# Interface mutations in a minibinder against an SseB N-terminal domain protein

The target was an SseB protein N-terminal domain-containing protein from unclassified Curtobacterium.

Target sequence: MTDQNALETLRDRPVHTDADVLALVRALLLPVVRRQCWLLFLGEDAVPVQVLVPIDDLPAAPEPDGVAQFAQAMGEIVPDVGATQVIVAWERPGSSAPRDRDRAWAEAVTVAFARAAVPLRAQVLVSDDGVALLPALGAVAA

Starting binder sequence: MKFRVLLMEDFENAKEFLEEYRENHDEDLDVEYDEKYNSPIVKPKDDEDLLDFVRNFAKSFVKYLKKKKKKKQ

The two are predicted to dock like this:
């Protein structure tokens, strides 16, 4: 029985570090089932909001206008659910080996969320190898 | 893209919320049970404006959770 542990993870544990992000995503989303995107929300004091939004049937590649519309909608959804940060998790079968498709989606979301002032905490790849942070290609490396 | 809302809440509380939501909103919902989370996954049966649905439905659930915590006081 792990349902109480999942609920306790959402209610009681602040998510402050990247390790906390990975632990939350691991607990909630593994094992991999199919290709989908998950929206996870962090509220005040970085405590998870008890709503998850799975998204199916994503296009293989990001389309700029669609991603921009998605980012604008997220600018409204995040405060409405009492969140101050959002985590985007990309679930897909296969290894964690880098793929152009993963990078294209992560980059498009990073750019679009920044333009819409959406507070993106992290993007995470969820694969058969486990969970790993996706680099934000639009972020300044220095 | 198909958006859904997973309610990470005790099953009986999630069921209570869904009953209240249906009474106060004239919406037809598609509700599935997710065994992994012991929780409902919800979307509207009509595919119109799924993002507005997600926004409003999730907001209503967060309000429900706040009310539930106040009643325990």
């Amino acid at each position: 029985m792990t349902d109480q542990n999942a609920l306790e993870t959402l209610r009681d544990r602040p998510v402050h570090t990247d390790a906390d992000v990975l632990a939350l995503v691991r607990a909630l989303l593994l094992p991999v089932v199919r290709r989908q995107c998950w929206l996870l929300f962090l509220g005040e004091d970085a405590v998870p909001v008890q709503v998850l939004v799975p998204i199916d049937d994503l296009p293989a590649a990001p389309e700029p206008d669609g991603v921009a519309q998605f980012a604008q909608a997220m600018g409204e959804i995040v405060p409405d659910v009492g969140a101050t940060q959002v985590i985007v998790a990309w679930e897909r079968p296969g290894s964690s080996a880098p793929r152009d498709r993963d990078r294209a989606w992560a980059e498009a979301v990073t750019v679009a969320f920044a333009r819409a002032a959406v507070p993106l905490r992290a993007q995470v790849l969820v694969s058969d190898d486990g969970v790993a942070l996706l680099p934000a290609l639009g972020a300044v490396a220095a | 893209m198909k958006f859904r809302v997973l309610l990470m809440e005790d099953f009986e509380n999630a069921k209570e919320f869904l009953e209240e939501y249906r009474e106060n909103h004239d919406e037809d919902l598609d509700v599935e049970y997710d065994e992994k989370y012991n929780s409902p996954i919800v979307k509207p049966k009509d595919d119109e404006d799924l993002l507005d649905f997600v926004r409003n439905f999730a907001k209503s659930f967060v309000k429900y959770l706040k009310k539930k915590k106040k009643k325990k006081q």

All structures and binding changes below were predicted by a computational model, and none was measured.

## The binder's first strand and the loop around position 36

With L6Q and K36L, the binder was predicted to grip the target less well than the starting design, which remained the incumbent. Q6 kept the backbone hydrogen bond to target L52, but placed a polar amide against target W38 and L52. L36 touched target P31 and could not replace the lysine's hydrogen bonds to the backbone of target L28, L29 and L30. Either mismatch could have been responsible.

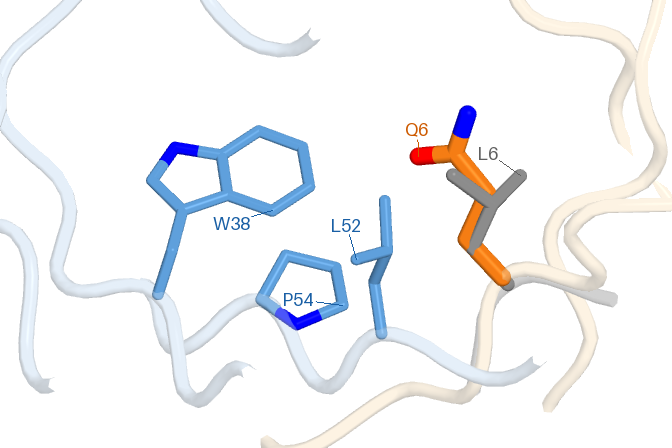
L6Q beside target W38, L52 and P54, with the old side chain in gray, the new one in orange and target residues in blue. Dashes in these pictures mark polar contacts in a single prediction; some don't hold up in repeat predictions, and the text doesn't count them.

## The binder's second helix

When R55L and A58K were applied, contact with the target was expected to weaken sharply, and no reliable complex emerged. Binder R55 had formed salt bridges with target E76 and D80, which leucine cannot do. A58 had lain just within reach of target V51 and V81, a hydrophobic setting that probably suits a long, charged lysine poorly.

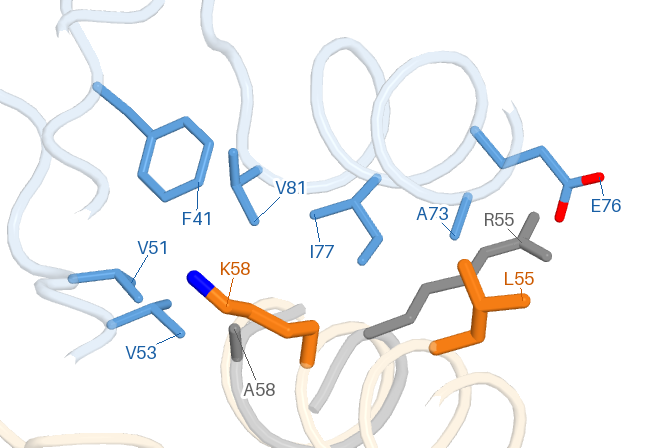
R55L and A58K with target F41, V51, V53, A73, E76, I77 and V81.

The L18I/R55H mutant's predicted affinity increased, and it became the incumbent. H55 still lay against target E76, I77 and D80, but a hydrogen bond to D80 replaced the arginine's salt bridges. Binder position 18 made no lasting target contact before or after, and binder M8 and E9 each lost a hydrogen bond to target Q50. These contacts did not readily explain the gain.

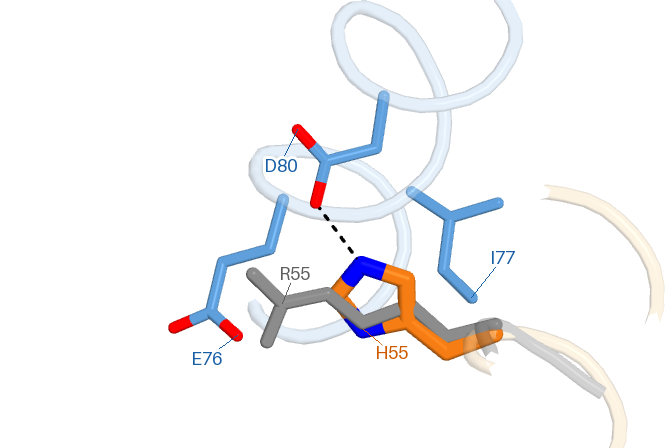
R55H with target E76, I77 and D80.

## The binder's N-terminal segment and its flanking contacts

For L7Y with Y37V, the computed verdict was strongly unfavorable, and the mutant could not be placed on the target with confidence. Binder L7, in the first strand, had only grazed target Q50. Y37 had rested on target L28 and hydrogen-bonded to its backbone. Valine has neither the reach nor the hydroxyl of tyrosine, a plausible cause, although the added bulk at position 7 may also have mattered.

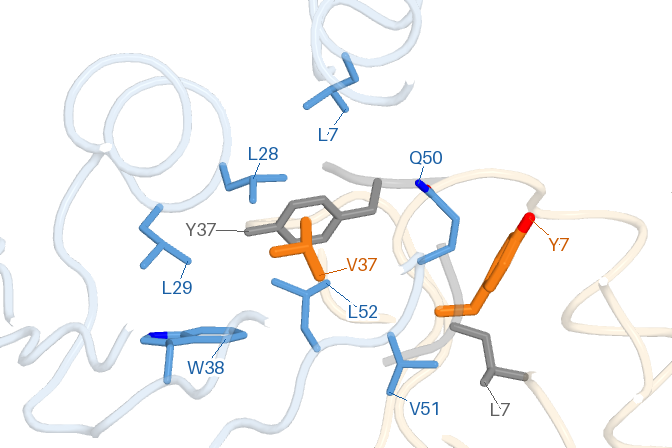
Y37V and L7Y with target L7, L28, L29, W38, Q50, V51 and L52.

Per the model, R4Y, K36M and V62I together probably impaired recognition severely. Y4 kept the backbone hydrogen bond and packing with target P54, but lost the arginine's salt bridge to target D56 and hydrogen bond to target Q36. Removing a positive charge near target R34 evidently did not compensate. M36 traded hydrogen bonds to the target backbone for contact with P31, while I62 met target V81 as valine had.

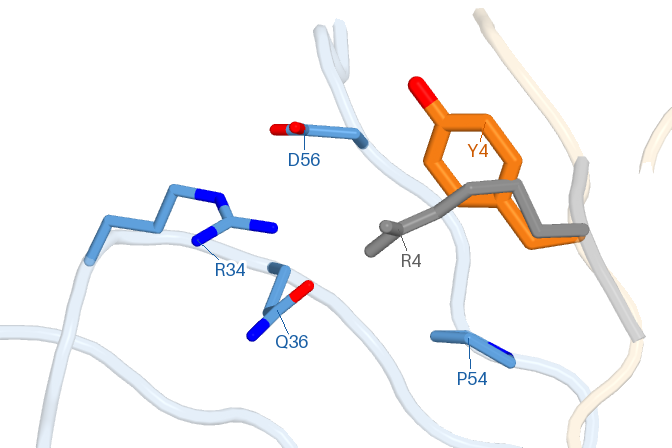
R4Y with target R34, Q36, P54 and D56.

## The length of the second helix

With H55R and L65D, predicted binding held about steady, and the incumbent was retained. R55 regained its salt bridges to target E76 and D80. D65 gave up the leucine's packing on target Q50 and paired with target R11, while binder L51 lost contact with target F70. The added charge pairs brought no net benefit, perhaps because lost packing offset them.

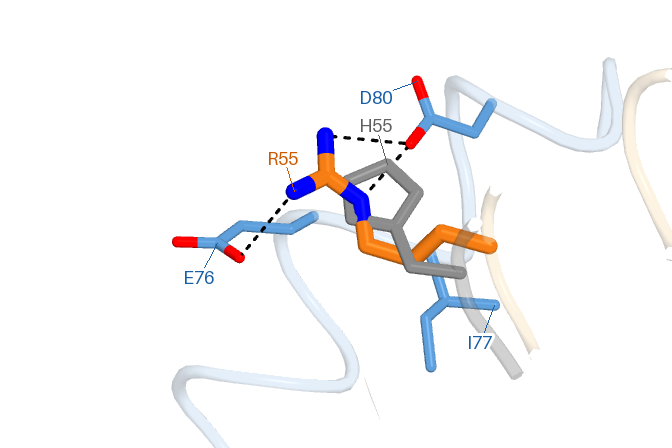
H55R with target E76, I77 and D80.

## The target strand from V51 to D56 and its surroundings

With F3L, R4L and V54E, the binder was predicted to grip the target far less well. F3 had packed against target I55 and F70, whereas L3 merely brushed V53 and P54. L4 lay on target W38 without the arginine's polar contacts, and E54 put a carboxylate against hydrophobic target V53. Binder K2 also lost its backbone bond to target D56, suggesting that the N-terminal segment had slipped out of position.

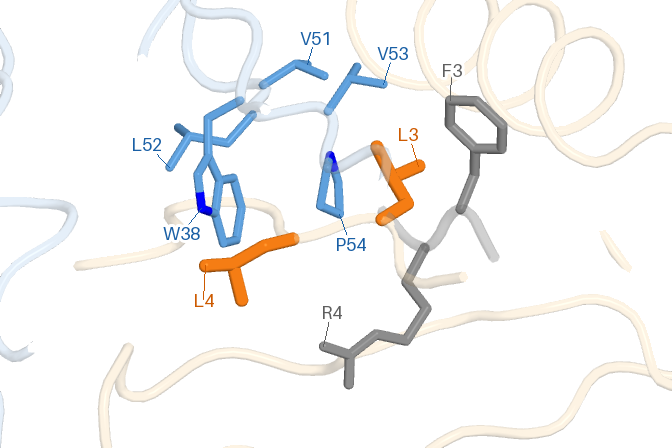
R4L and F3L with target W38, V51, L52, V53 and P54, the old binder laid onto the new pose.

When M8L and Y33E were introduced, contact with the target was expected to strengthen, and this mutant became the incumbent. L8 preserved the backbone pairing with target Q50 and the packing on Q50 and L52, and also reached target L28. E33, in the second strand, stayed clear of the target, as the tyrosine had. Elsewhere, binder L6 gained contact with target W38, and Y37 bonded to the backbone of target A27. A branched leucine may have fitted this hydrophobic patch better, though it was not tested alone.

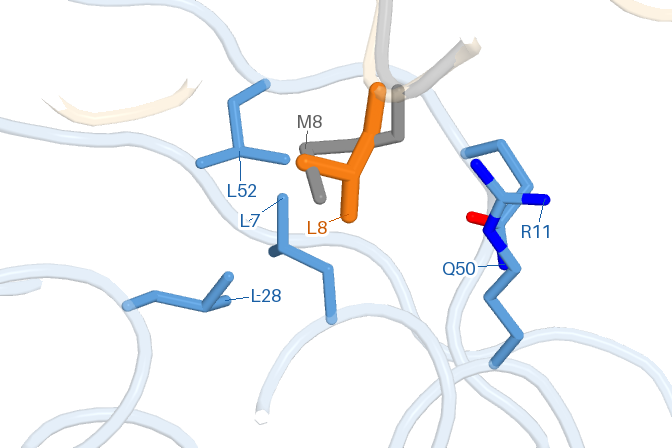
M8L with target L7, R11, L28, Q50 and L52.

## The target helix bearing F70 and A73

The L7K/L51M mutant's computed affinity fell steeply, and no dependable binding mode was found. Binder L51 had packed on target F70 and A73, where a more flexible methionine might sit less snugly. Binder L7 had only skirted target Q50 and V51, so any harm from the lysine may have come through the binder's own fold.

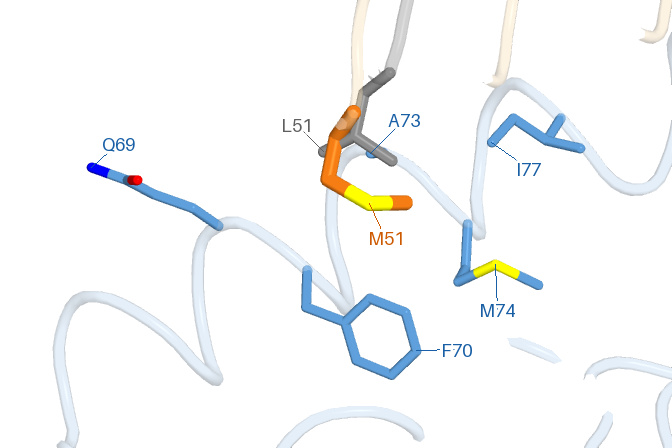
L51M with target Q69, F70, A73, M74 and I77.

## Charged partners on the target

For R4W with K59N, the predicted verdict was strongly unfavorable. W4 maintained the backbone bond and packing with target P54 but could not form a salt bridge with target D56. In the second helix, N59 still touched target D80 but likewise lost the lysine's salt bridge. Removing positive charge opposite these aspartates was a likely cause, and binder L6 also lost its packing on target L52.

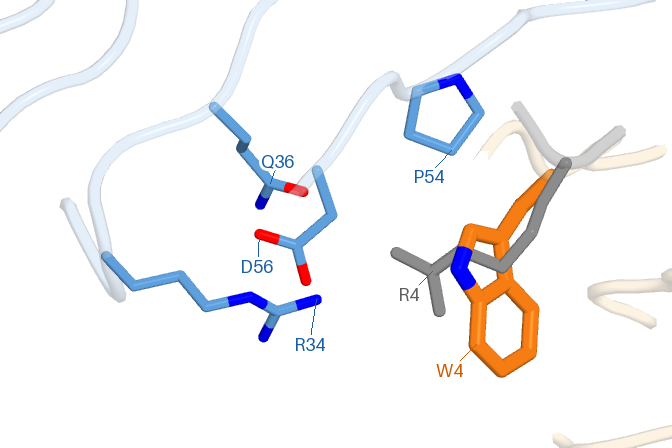
R4W with target R34, Q36, P54 and D56.

According to the model, E9D, N24E and H55R probably impaired recognition. D9 formed a salt bridge with target R11, which the glutamate had scarcely reached, and R55 again paired with target E76 and D80. Position 24, in the binder's first helix, remained off the interface. The contacts did not account for the decline, but showed that extra salt bridges need not improve a design.

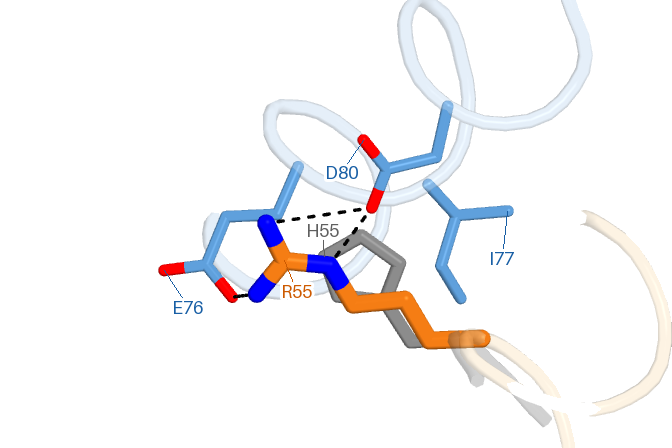
H55R with target E76, I77 and D80.

## The patch around target L28, Q50 and L52

With L8S and A58M, modelled binding weakened greatly. S8 kept the backbone pairing with target Q50 and added another hydrogen bond to it, but lost the leucine's packing on target L28 and L52. M58 reached target F41, V51, V53, I77 and V81, far more than alanine had. Either this packing failed to offset the loss at position 8, or the larger side chain itself crowded the interface.

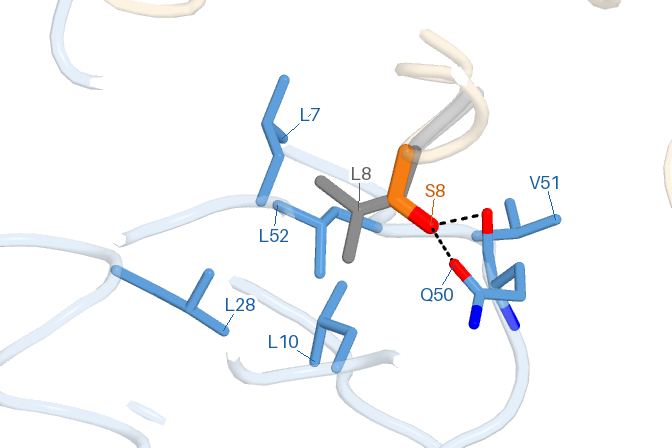
L8S with target L7, L10, L28, Q50, V51 and L52.

With L8G and Y37D, the binder's predicted grip on the target was far poorer. G8 retained only the backbone bond to target Q50. Y37 had packed on target L7 and L28 and bonded to the backbone of A27, L28 and L29, whereas D37 made only glancing contact with target N5 and A6. Both mutations withdrew nonpolar surface from target L28, which probably left the patch poorly covered.

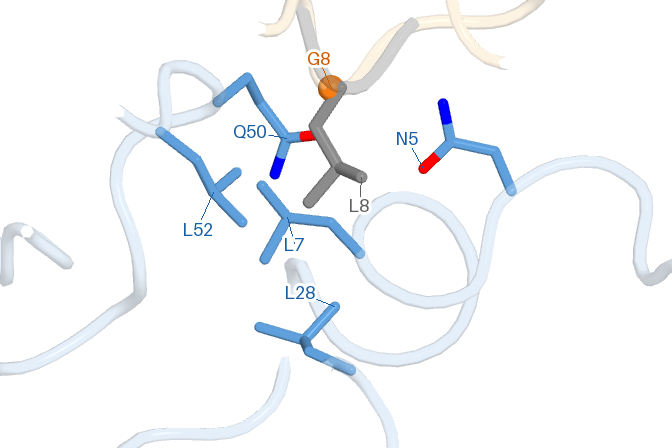
L8G with target N5, L7, L28, Q50 and L52.

## The binder's N-terminus and target D56

When M1Q and R4K were applied, contact with the target was expected to weaken. Binder M1 had covered target I55, L58 and P59, but the more polar Q1 touched only L58. K4 preserved the positive charge and the contacts with target P54, yet formed no salt bridge with target D56. Both losses may have contributed.

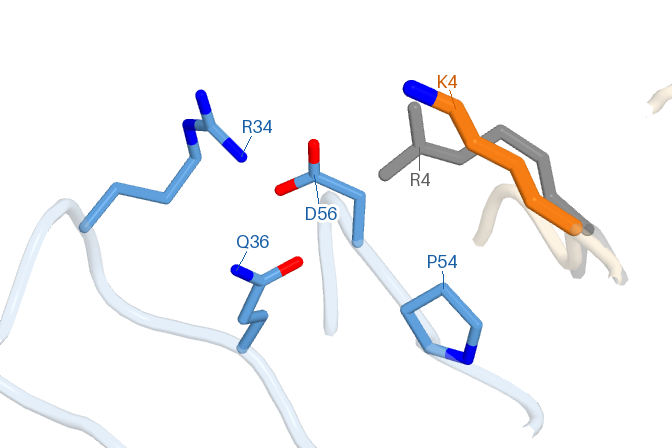
R4K with target R34, Q36, P54 and D56.

The K2N/D30I/N38Y mutant's predicted affinity rose, making it the incumbent. N2 kept the backbone bond to target D56 and exchanged the lysine's salt bridge with target D57 for a further hydrogen bond and packing with D56. Binder L8 and E9 gained hydrogen bonds to target Q50, and A58 settled against target V51. The short amide may have suited the end of the paired segment, although I30 and Y38, in strands with no lasting target contact, could have helped indirectly.

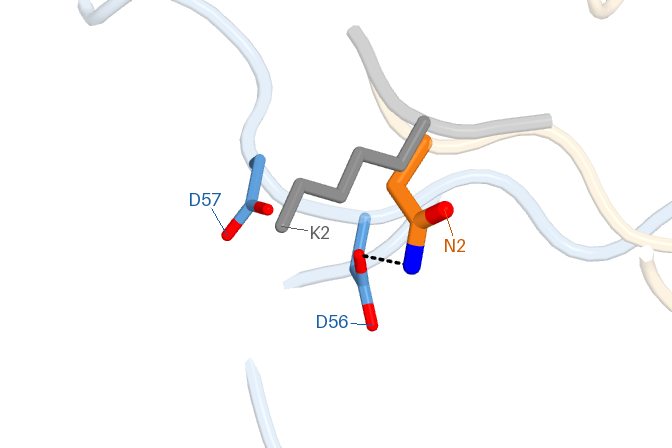
K2N with target D56 and D57.

For R4K with E19K, the computed verdict was unfavorable. This time K4 kept the salt bridge to target D56, but it lacked the arginine's hydrogen bond to target Q36. Binder position 19 lay off the interface in either form. Arginine's broad guanidinium group can engage several partners at once, so position 4 may have needed more than charge, though an indirect effect of E19K was not excluded.

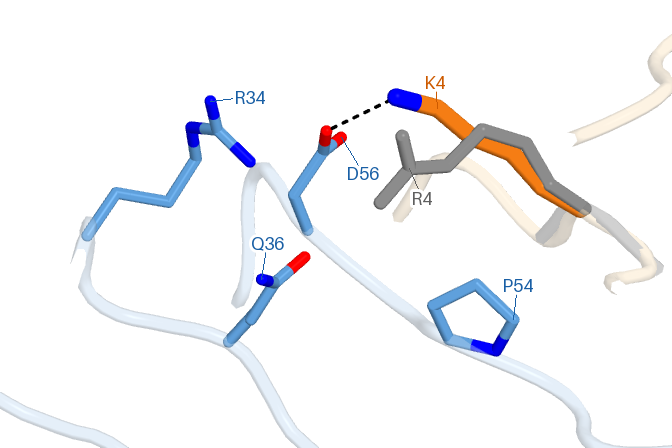
R4K with target R34, Q36, P54 and D56.

## The target surface around L28 and its neighboring loop

Per the model, L8M, K36R and H55R probably impaired recognition severely, so the incumbent was kept. M8 still met target L28, Q50 and L52, but exchanged L7 and R11 for L10. R36 shifted its hydrogen bonds from the backbone of target A27 and L30 to L29 and P31, and paired with target E91. R55 restored its salt bridges to target E76 and D80, while binder L51 lost target F70. No single change clearly explained so large a drop.

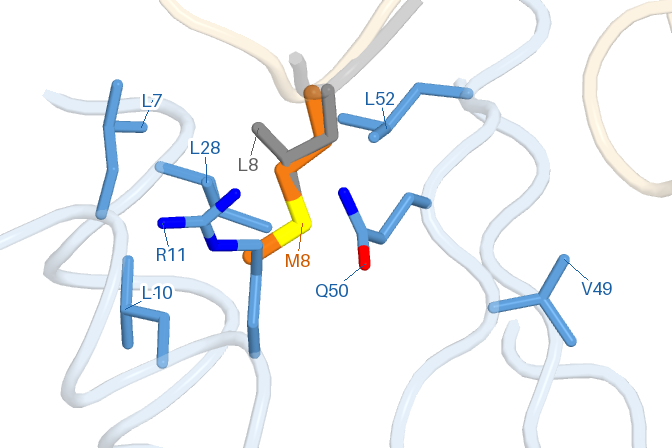
L8M with target L7, L10, R11, L28, V49, Q50 and L52.

## The interface as a whole

The best design was the K2N/D30I/N38Y mutant, which also carried L18I, R55H, M8L and Y33E. It formed a confidently modelled complex and was predicted to bind far better than the starting design.

Final binder sequence: MNFRVLLLEDFENAKEFIEEYRENHDEDLIVEEDEKYYSPIVKPKDDEDLLDFVHNFAKSFVKYLKKKKKKKQ

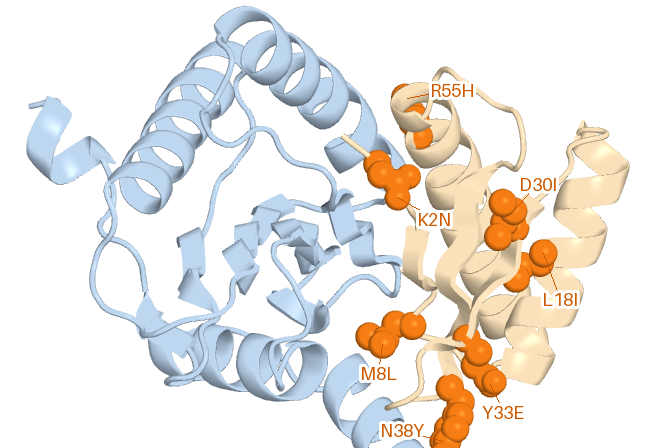
The final complex, with the target in pale blue, the binder in pale orange and side chains that differ from the start as orange spheres.

Because mutations always came in groups, the preferences at individual positions were inferences. The predictions favored an extended N-terminal segment in which binder positions 2, 4, 6 and 8 paired through the backbone with target D56, P54, L52 and Q50. Along it, they favored hydrophobic M1 and F3 around target I55, a short amide at position 2, and leucines at 6 and 8 over target W38, L52 and L28. Arginine at position 4 served target D56 and Q36, and every mutant that replaced it fared worse, even with lysine.

In the binder's loop, the predictions favored K36 bonding to the target backbone and aromatic Y37 covering target L28. On the second helix, they favored hydrophobic L51 against target F70 and A73, V54 against V53, a small residue at 58, and H55 and K59 facing target D80. They argued against shrinking positions 8 or 37, putting polar or charged groups on hydrophobic patches, and trading packing for extra salt bridges.